The starting design was a 124-residue nanobody, modelled with its CDR3 lying along a strand of an actinomycete alpha/beta hydrolase (the target sequence may be just one domain of the enzyme). All structures and binding effects described here were computed, not measured. Numbering is sequential along each chain and follows no antibody scheme.

Target: MIQRKDVQFRADGAVQLRGWLFLPDGPGPHPAITMAHGYAAAKEHGLEPFARAFAESGFVVLVHDHRGFGASDGRPRQDVDPWRQIADWRRATSFLESLPEV

Starting nanobody: QVQLVESGGSLVQPGGSLRLSCAASGRIGGIYYNGWFRQAPGKEREFVAAISWASNSINYADSAKGRFTLSRDNTKNTVYLQMNSLKPDDTAVYYCAAVEMGAGRPVYTAEPYWGQGTQVTVSS

A model of the two together, with the target as the first chain:
Amino acid sequence: MIQRKDVQFRADGAVQLRGWLFLPDGPGPHPAITMAHGYAAAKEHGLEPFARAFAESGFVVLVHDHRGFGASDGRPRQDVDPWRQIADWRRATSFLESLPEV
Amino acid sequence: QVQLVESGGSLVQPGGSLRLSCAASGRIGGIYYNGWFRQAPGKEREFVAAISWASNSINYADSAKGRFTLSRDNTKNTVYLQMNSLKPDDTAVYYCAAVEMGAGRPVYTAEPYWGQGTQVTVSS
């Protein structure tokens, strides 16, 4: 019974990134996984089954929308900035590392 | 870089069967999950079935249970979707998907890959 939780975390440029957190059952600490949709998509487009499968295998899983996409902040919309996305991945990693379950 | 090539999509009558293949190539050593999604015109891409390469467990969407069977040939790095008792509602582009797990501790990055899709049409 793994619940999907809405979460958000701060990224560079005063942007809030938003996503889903899946917490595995059982005592921690757990390893963690961060993932995001491909370009021109959002996390609602197919990532939940993978995230749940990883969580059932004992991982804390974060799925976020890239800046400018889906529920995440960022302007212009649907603009791909690979260097900022790399920095965003680092912030997602830090968010997971801050969780007591990790 | 992982490349996924789907094959086997066709036109079939209701009640018929098809077998889809997805061959993975490139640097495939990091693949953790491999499976199938589908997208009908005007609808969101939806999960069909996937296998964990780590645990060999297979998960099916409710719409596929009892009718579709996922299998894997480890020697060919290929995943098959056997689809039986096909219905018009199964008409869609079927996409192979894989998730590669990157290095890291205690946080890993998982990267999804998609094939180009193969059309399945169920029509009389």

In CDR3, P106, Y108 and A110 formed backbone hydrogen bonds with the target's strand at A32 and T34. Nearby, the nanobody's M101 touched target I33, V107 sat among target A32, T93, L96 and E97, T109 met target W89, and P112 met target L47. The target's helical residues F50, A53 and F54 were covered by Y32 and Y33 from CDR1 and by A97, V99 and A110 from CDR3. Framework residues F37 and F47 lay over target G46, P49 and F50.

The first design carried V107I, and predicted binding was essentially unchanged. Isoleucine kept valine's contacts with target A32, T93, L96 and E97 and also reached V102, while the nanobody's R45 came near a like charge, target K43. The site evidently had room for another carbon, with no net benefit, and the mutation was not kept.

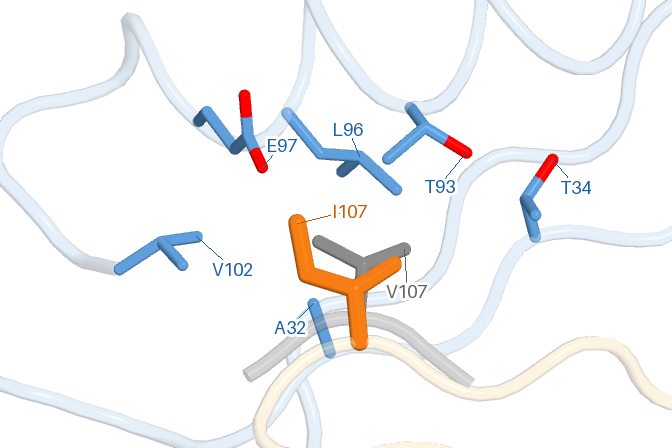
V107I beside target A32, T34, T93, L96, E97 and V102, with the old side chain gray, the new one orange and target residues blue, as in all the close-ups. Throughout, dashed lines are the polar contacts of just the one model drawn; only those that persist from model to model count as bonds in the text.

A50T, V99N and P106A together were predicted to weaken binding greatly. No reliable placement emerged for this variant, so only the old contacts offer clues. V99 had rested against target F50 and F54, where a polar amide would be a poor substitute. The nanobody's A50 had only grazed target F50, and replacing P106 may have loosened the loop where it joined the strand.

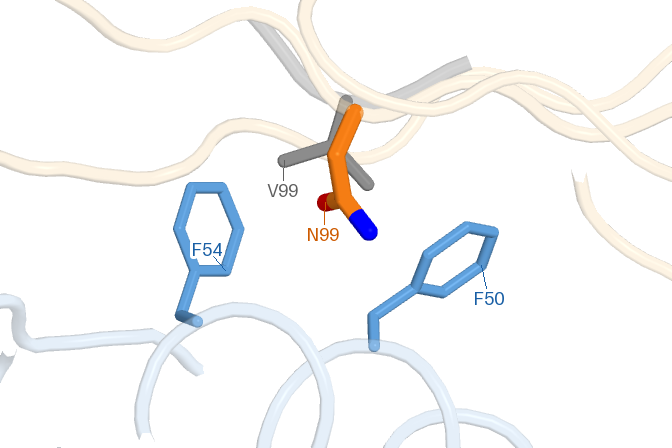
V99N with target F50 and F54.

With Y32N, Y108E and T109K, the design came out behind in the prediction, and its position on the target was uncertain. The original residues had touched target F54, F59 and W89, respectively. Putting an amide and two charges against those aromatic rings probably gave up nonpolar contact, though the mutations' separate effects are unknown.

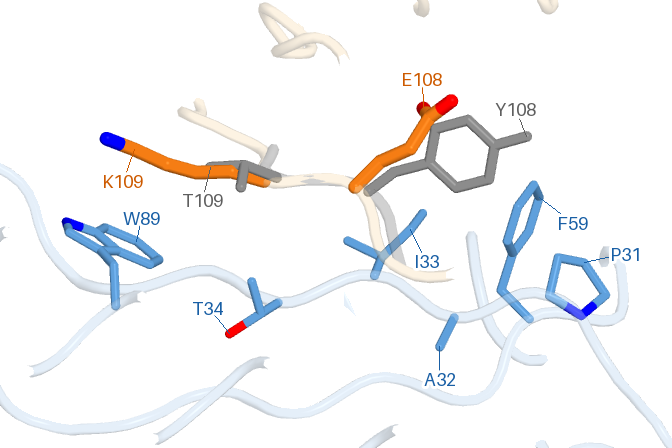
Y108E and T109K with target P31, A32, I33, T34, F59 and W89.

The predicted effect of A50Y, A97Y and A110G was negative, and the model did not settle on a complex. Both new tyrosines replaced alanines near target F50 and may have crowded it. Glycine at 110 removed the methyl group that had met target M35 and F54, and it added flexibility at a residue whose backbone had bonded to target T34.

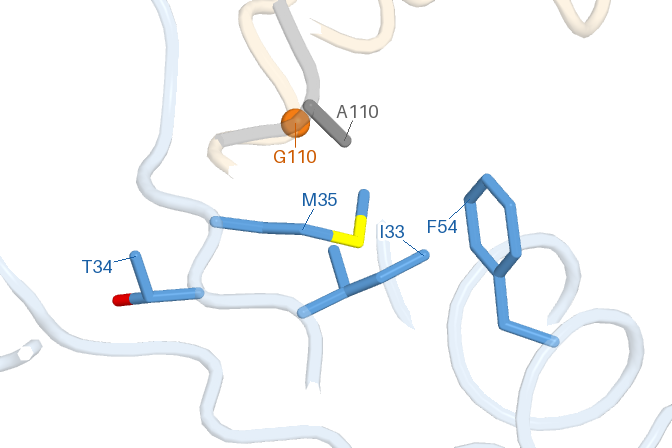
A110G with target I33, T34, M35 and F54.

A design combining Y33N, A50M and P112D was far less likely to bind, by the model, and could not be placed with confidence. Y33 had covered target F50, A53 and F54, a greasy surface that a short, polar asparagine would cover poorly. P112D also put a charge at a position that had faced target L47, and A50M added bulk near target F50.

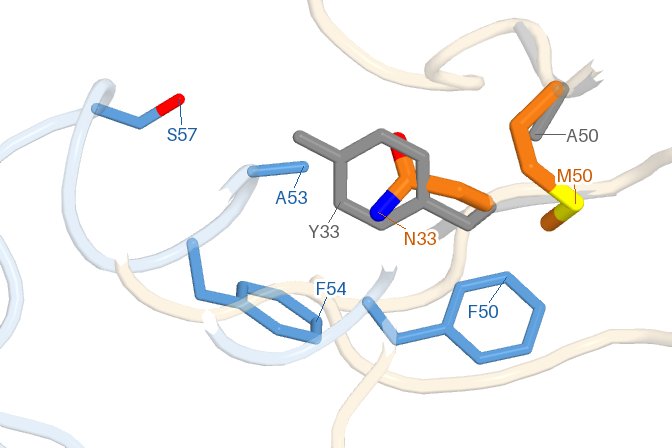
Y33N and A50M, laid onto the earlier design's pose, with target F50, A53, F54 and S57.

Y108R with A110V reduced predicted binding and left the binding mode unresolved. Both positions had paired with the target strand through their backbones. Arginine brought a charge where a ring had lain against target F59, and branched valine may have been too wide for the space beside target M35 and F54. Backbone pairing can only form if the side chains along it fit too.

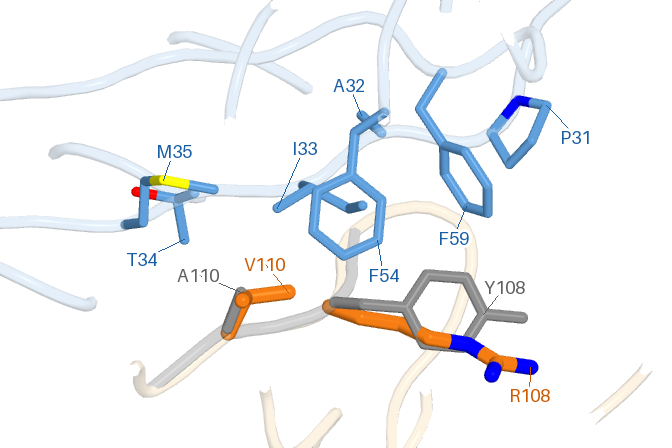
A110V and Y108R with target P31, A32, I33, T34, M35, F54 and F59.

V99W plus V107W came out far behind in the prediction. There was no dependable structure to inspect, but one valine had fitted against target F50 and F54 and the other among target A32, T93, L96 and E97. Tryptophan is also hydrophobic, so excess bulk at one or both sites is the likelier explanation.

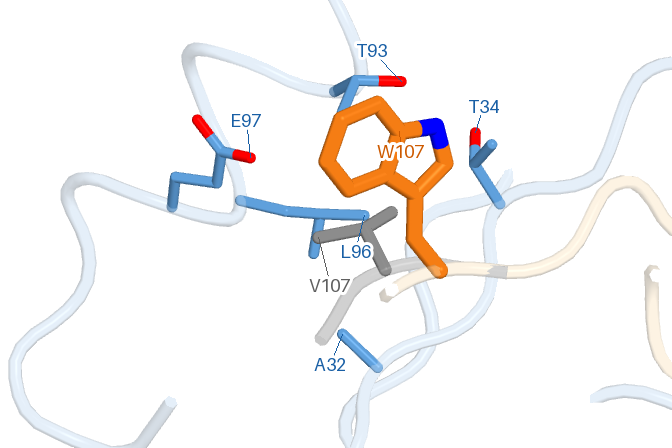
V107W with target A32, T34, T93, L96 and E97.

For A50L, V99I and V107F, predicted binding stayed about level. L50 now rested properly on target F50, I99 added target M35 to valine's contacts, and F107 extended to target V102. Meanwhile the nanobody's T109 lost touch with target W89. These larger hydrophobic residues were accommodated as a set, but the extra contacts brought no overall gain, and the starting design remained the best so far.

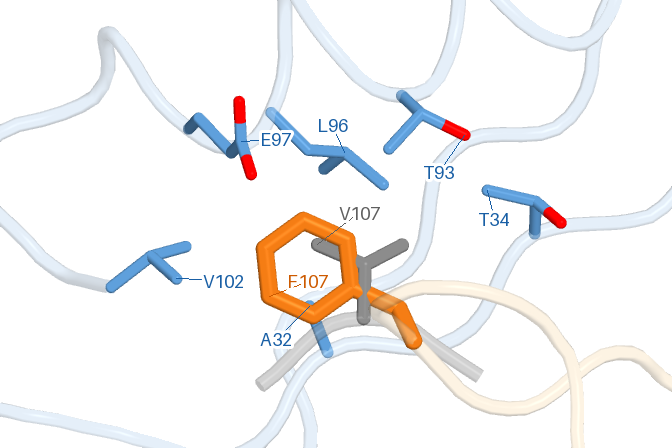
V107F with target A32, T34, T93, L96, E97 and V102.

Y32S and P112A were predicted to weaken binding. S32 lost the tyrosine's contact with target F54, and the neighbouring Y33 lost its hydrogen bond to the backbone of target A53. A112 left target L47 and made backbone hydrogen bonds with target A36 and G38. CDR3 also gained contacts from T109 to target T34, A110 to target A36 and E111 to target W89. The extended strand pairing apparently did not make up for what was lost.

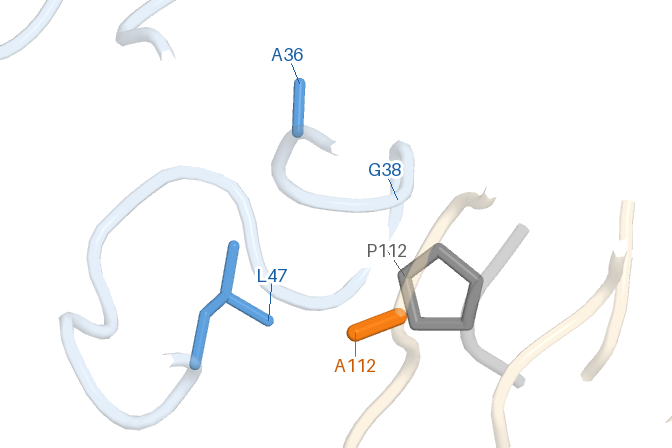
P112A with target A36, G38 and L47.

The pair V107L and Y108F had a negative predicted effect, with no trustworthy arrangement of the two chains. Both mutations were conservative: leucine stayed hydrophobic at the site by target L96, and phenylalanine kept the ring that had met target F59. Leucine's different branching or the missing hydroxyl could have mattered, but the contacts do not explain this result.

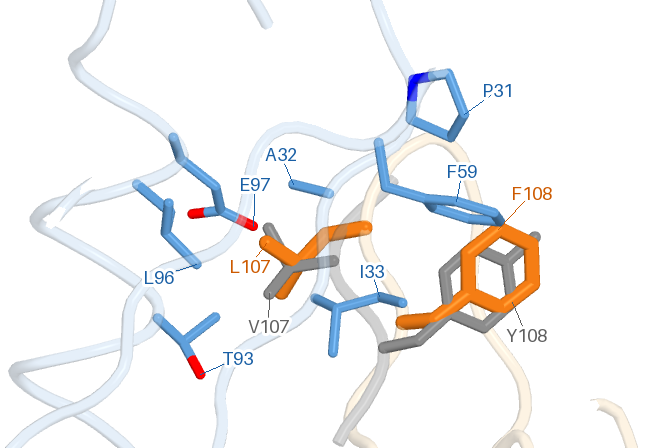
V107L and Y108F with target P31, A32, I33, F59, T93, L96 and E97.

M101I, V107T and T109M made the design less likely to bind, by the model. I101 touched target F54 instead of I33. T107 gained a hydrogen bond to target E97 and contact with T34 but lost L96, while M109 kept target W89 and added T34. Giving up hydrophobic contact at target I33 and L96 may have cost more than the new interactions returned.

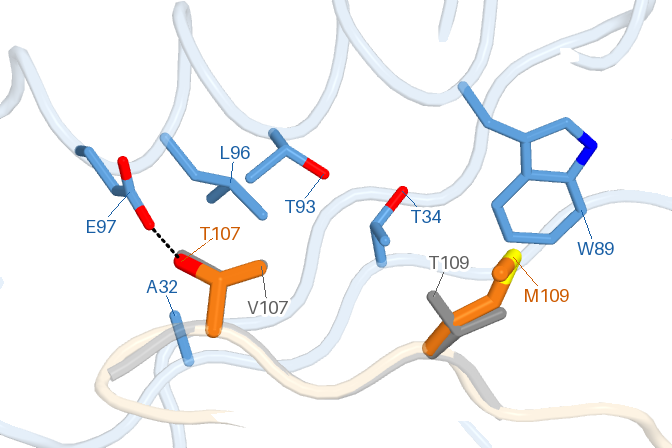
V107T and T109M with target A32, T34, W89, T93, L96 and E97.

Y33M with V99I was predicted to strengthen binding. M33 covered target F50, A53 and F54 as tyrosine had, although the hydrogen bond to the A53 backbone was gone, and I99 stayed on target F50 and F54. Since the packing partners were the same, a closer fit of flexible methionine and slightly larger isoleucine against the rings is a plausible reason. Neither was tested alone, and both were carried forward in what was now the best design so far.

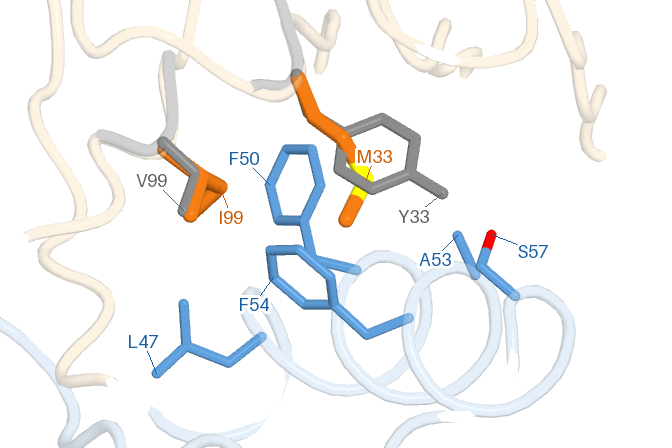
Y33M and V99I with target L47, F50, A53, F54 and S57.

On that background, M101N, T109R and A110T sharply reduced predicted binding, and the nanobody had no well-defined placement. M101 had been touching target I33 and F54, T109 target W89, and A110 target M35 and F54. Each mutation brought more polarity to a hydrophobic surface, and threonine also added a branch at position 110, which may have disturbed the strand pairing.

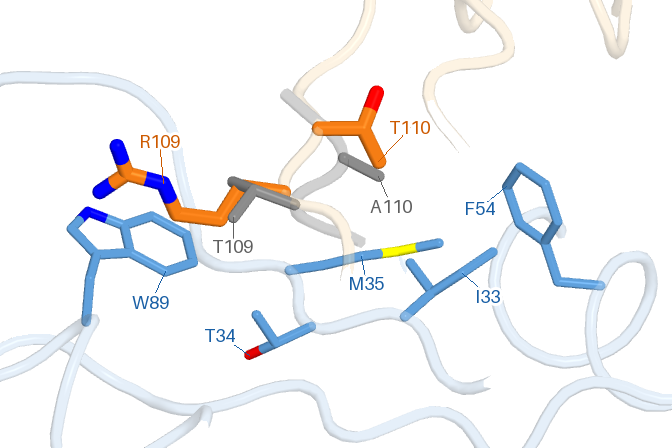
A110T and T109R with target I33, T34, M35, F54 and W89.

P112S alone made no appreciable difference to predicted binding. Proline's contact with target L47 gave way to faint contacts with target A36, H37, G38 and L47, and the nanobody's I99 picked up target M35. Proline therefore seemed dispensable here, but serine offered no advantage and was not adopted.

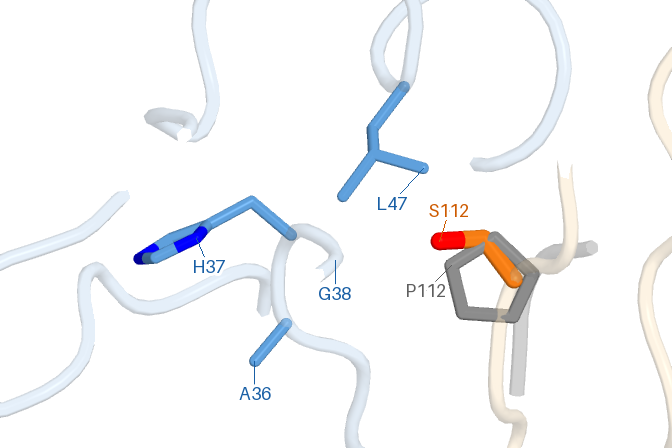
P112S with target A36, H37, G38 and L47.

The predicted effect of G35Y and I99R was strongly negative, and the model found no convincing complex. The nanobody's G35 had been just within reach of target F50, so a tyrosine there may have collided with it. Arginine at 99 put a long, charged side chain where isoleucine had met target F50 and F54. Either could have disrupted this patch.

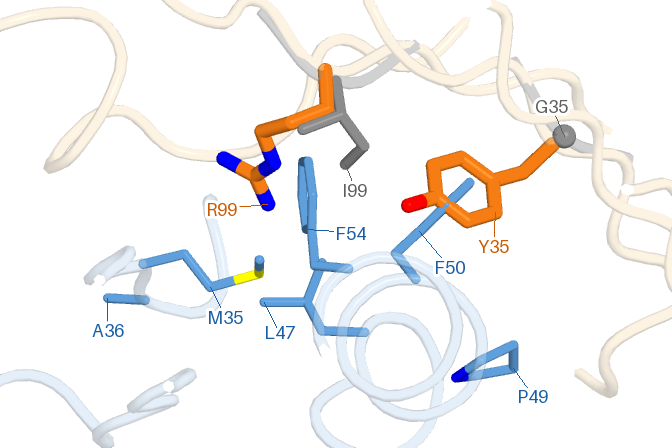
I99R and G35Y, laid onto the earlier design's pose, with target M35, A36, L47, P49, F50 and F54.

With S57K, G102R and P106R, predicted binding improved. R106 preserved the backbone hydrogen bond to target A32, and in addition lay against target E97 and hydrogen-bonded to the backbones of target E97 and V102. Arginine's length and hydrogen-bond donors suit such a site. K57 in CDR2 came just within reach of target E56, which serine had not, while R102, like the glycine before it, had no lasting partner. The contacts changed most at 106, but the gain belongs to the set, and all three mutations joined the best design so far.

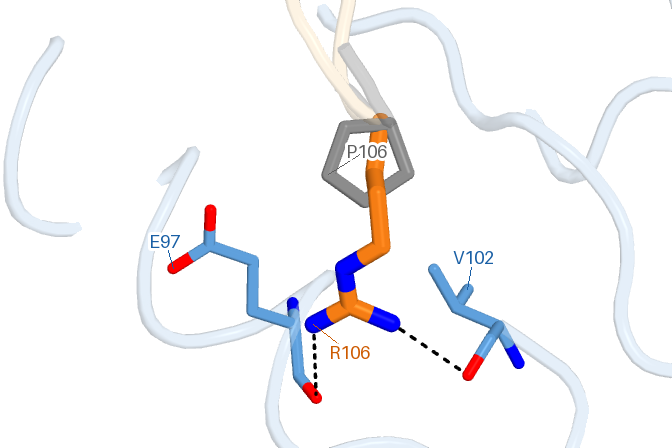
P106R with target E97 and V102.

Y32A on its own came out ahead in the prediction and was kept. The nanobody's new alanine still touched target F54, so the large ring was not needed for that contact. A small nonpolar group may have let CDR1 settle more comfortably, though the contacts do not show why it helped. The earlier asparagine and serine here were polar and came with other mutations, so they were not clean tests of size.

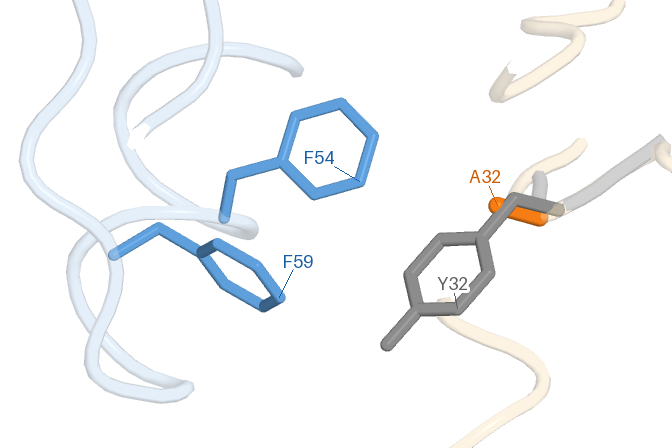
Y32A with target F54 and F59.

T109I left predicted binding about where it was. Isoleucine met target W89 just as threonine had, while the nanobody's M101 and A110 both lost contact with target F54. Any benefit of a greasier side chain may have been offset by those losses, and T109 was retained.

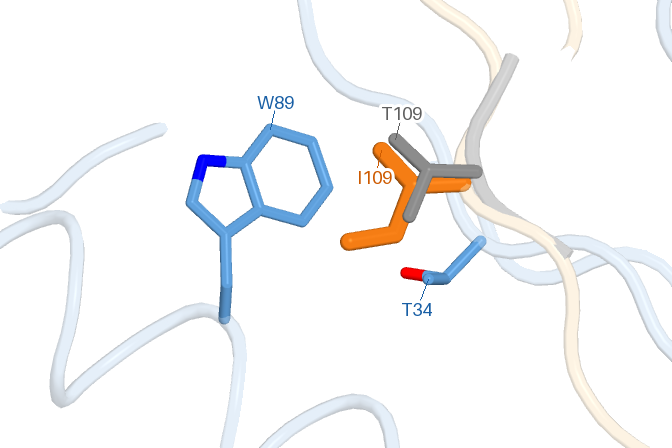
T109I with target T34 and W89.

The best design overall was therefore the one carrying Y32A, Y33M, S57K, V99I, G102R and P106R. It came out far ahead of the start in predicted binding, with an interface modelled at moderate confidence. In that model K57 formed a salt bridge with target E56, and framework W114 touched target G46.

Final nanobody: QVQLVESGGSLVQPGGSLRLSCAASGRIGGIAMNGWFRQAPGKEREFVAAISWASNKINYADSAKGRFTLSRDNTKNTVYLQMNSLKPDDTAVYYCAAIEMRAGRRVYTAEPYWGQGTQVTVSS

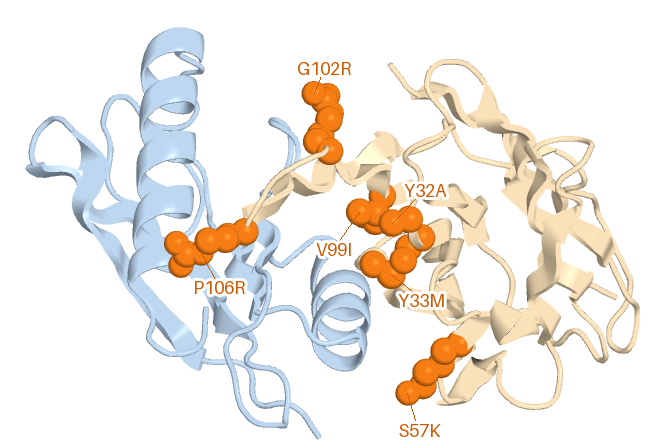
The whole final complex, with the target pale blue, the nanobody pale orange and the side chains that differ from the start shown as orange spheres.

For this target, the predictions favor a CDR3 that pairs its backbone with target A32 and T34 through positions 106, 108 and 110, alongside well-fitted nonpolar cover for target F50, A53 and F54. In the nanobody, that meant alanine at 32, methionine at 33 and 101, and isoleucine at 99, with positions 35 and 97 left small. Along the strand, they favor keeping Y108 by target F59 and A110 by target M35, since every design that changed either fell behind, although always with other mutations present. Valine or isoleucine served at 107 by target L96, threonine or isoleucine at 109 by target W89, and proline or serine at 112.

Positive charge was favored at the rim, with R106 by target E97 and K57 by target E56, introduced together with R102. The predictions argue against polar or charged substitutions facing the hydrophobic patch, and against very large rings where small side chains already fitted. Extra contacts or hydrogen bonds alone did not guarantee better predicted binding, and the only single mutation that improved it made a side chain smaller.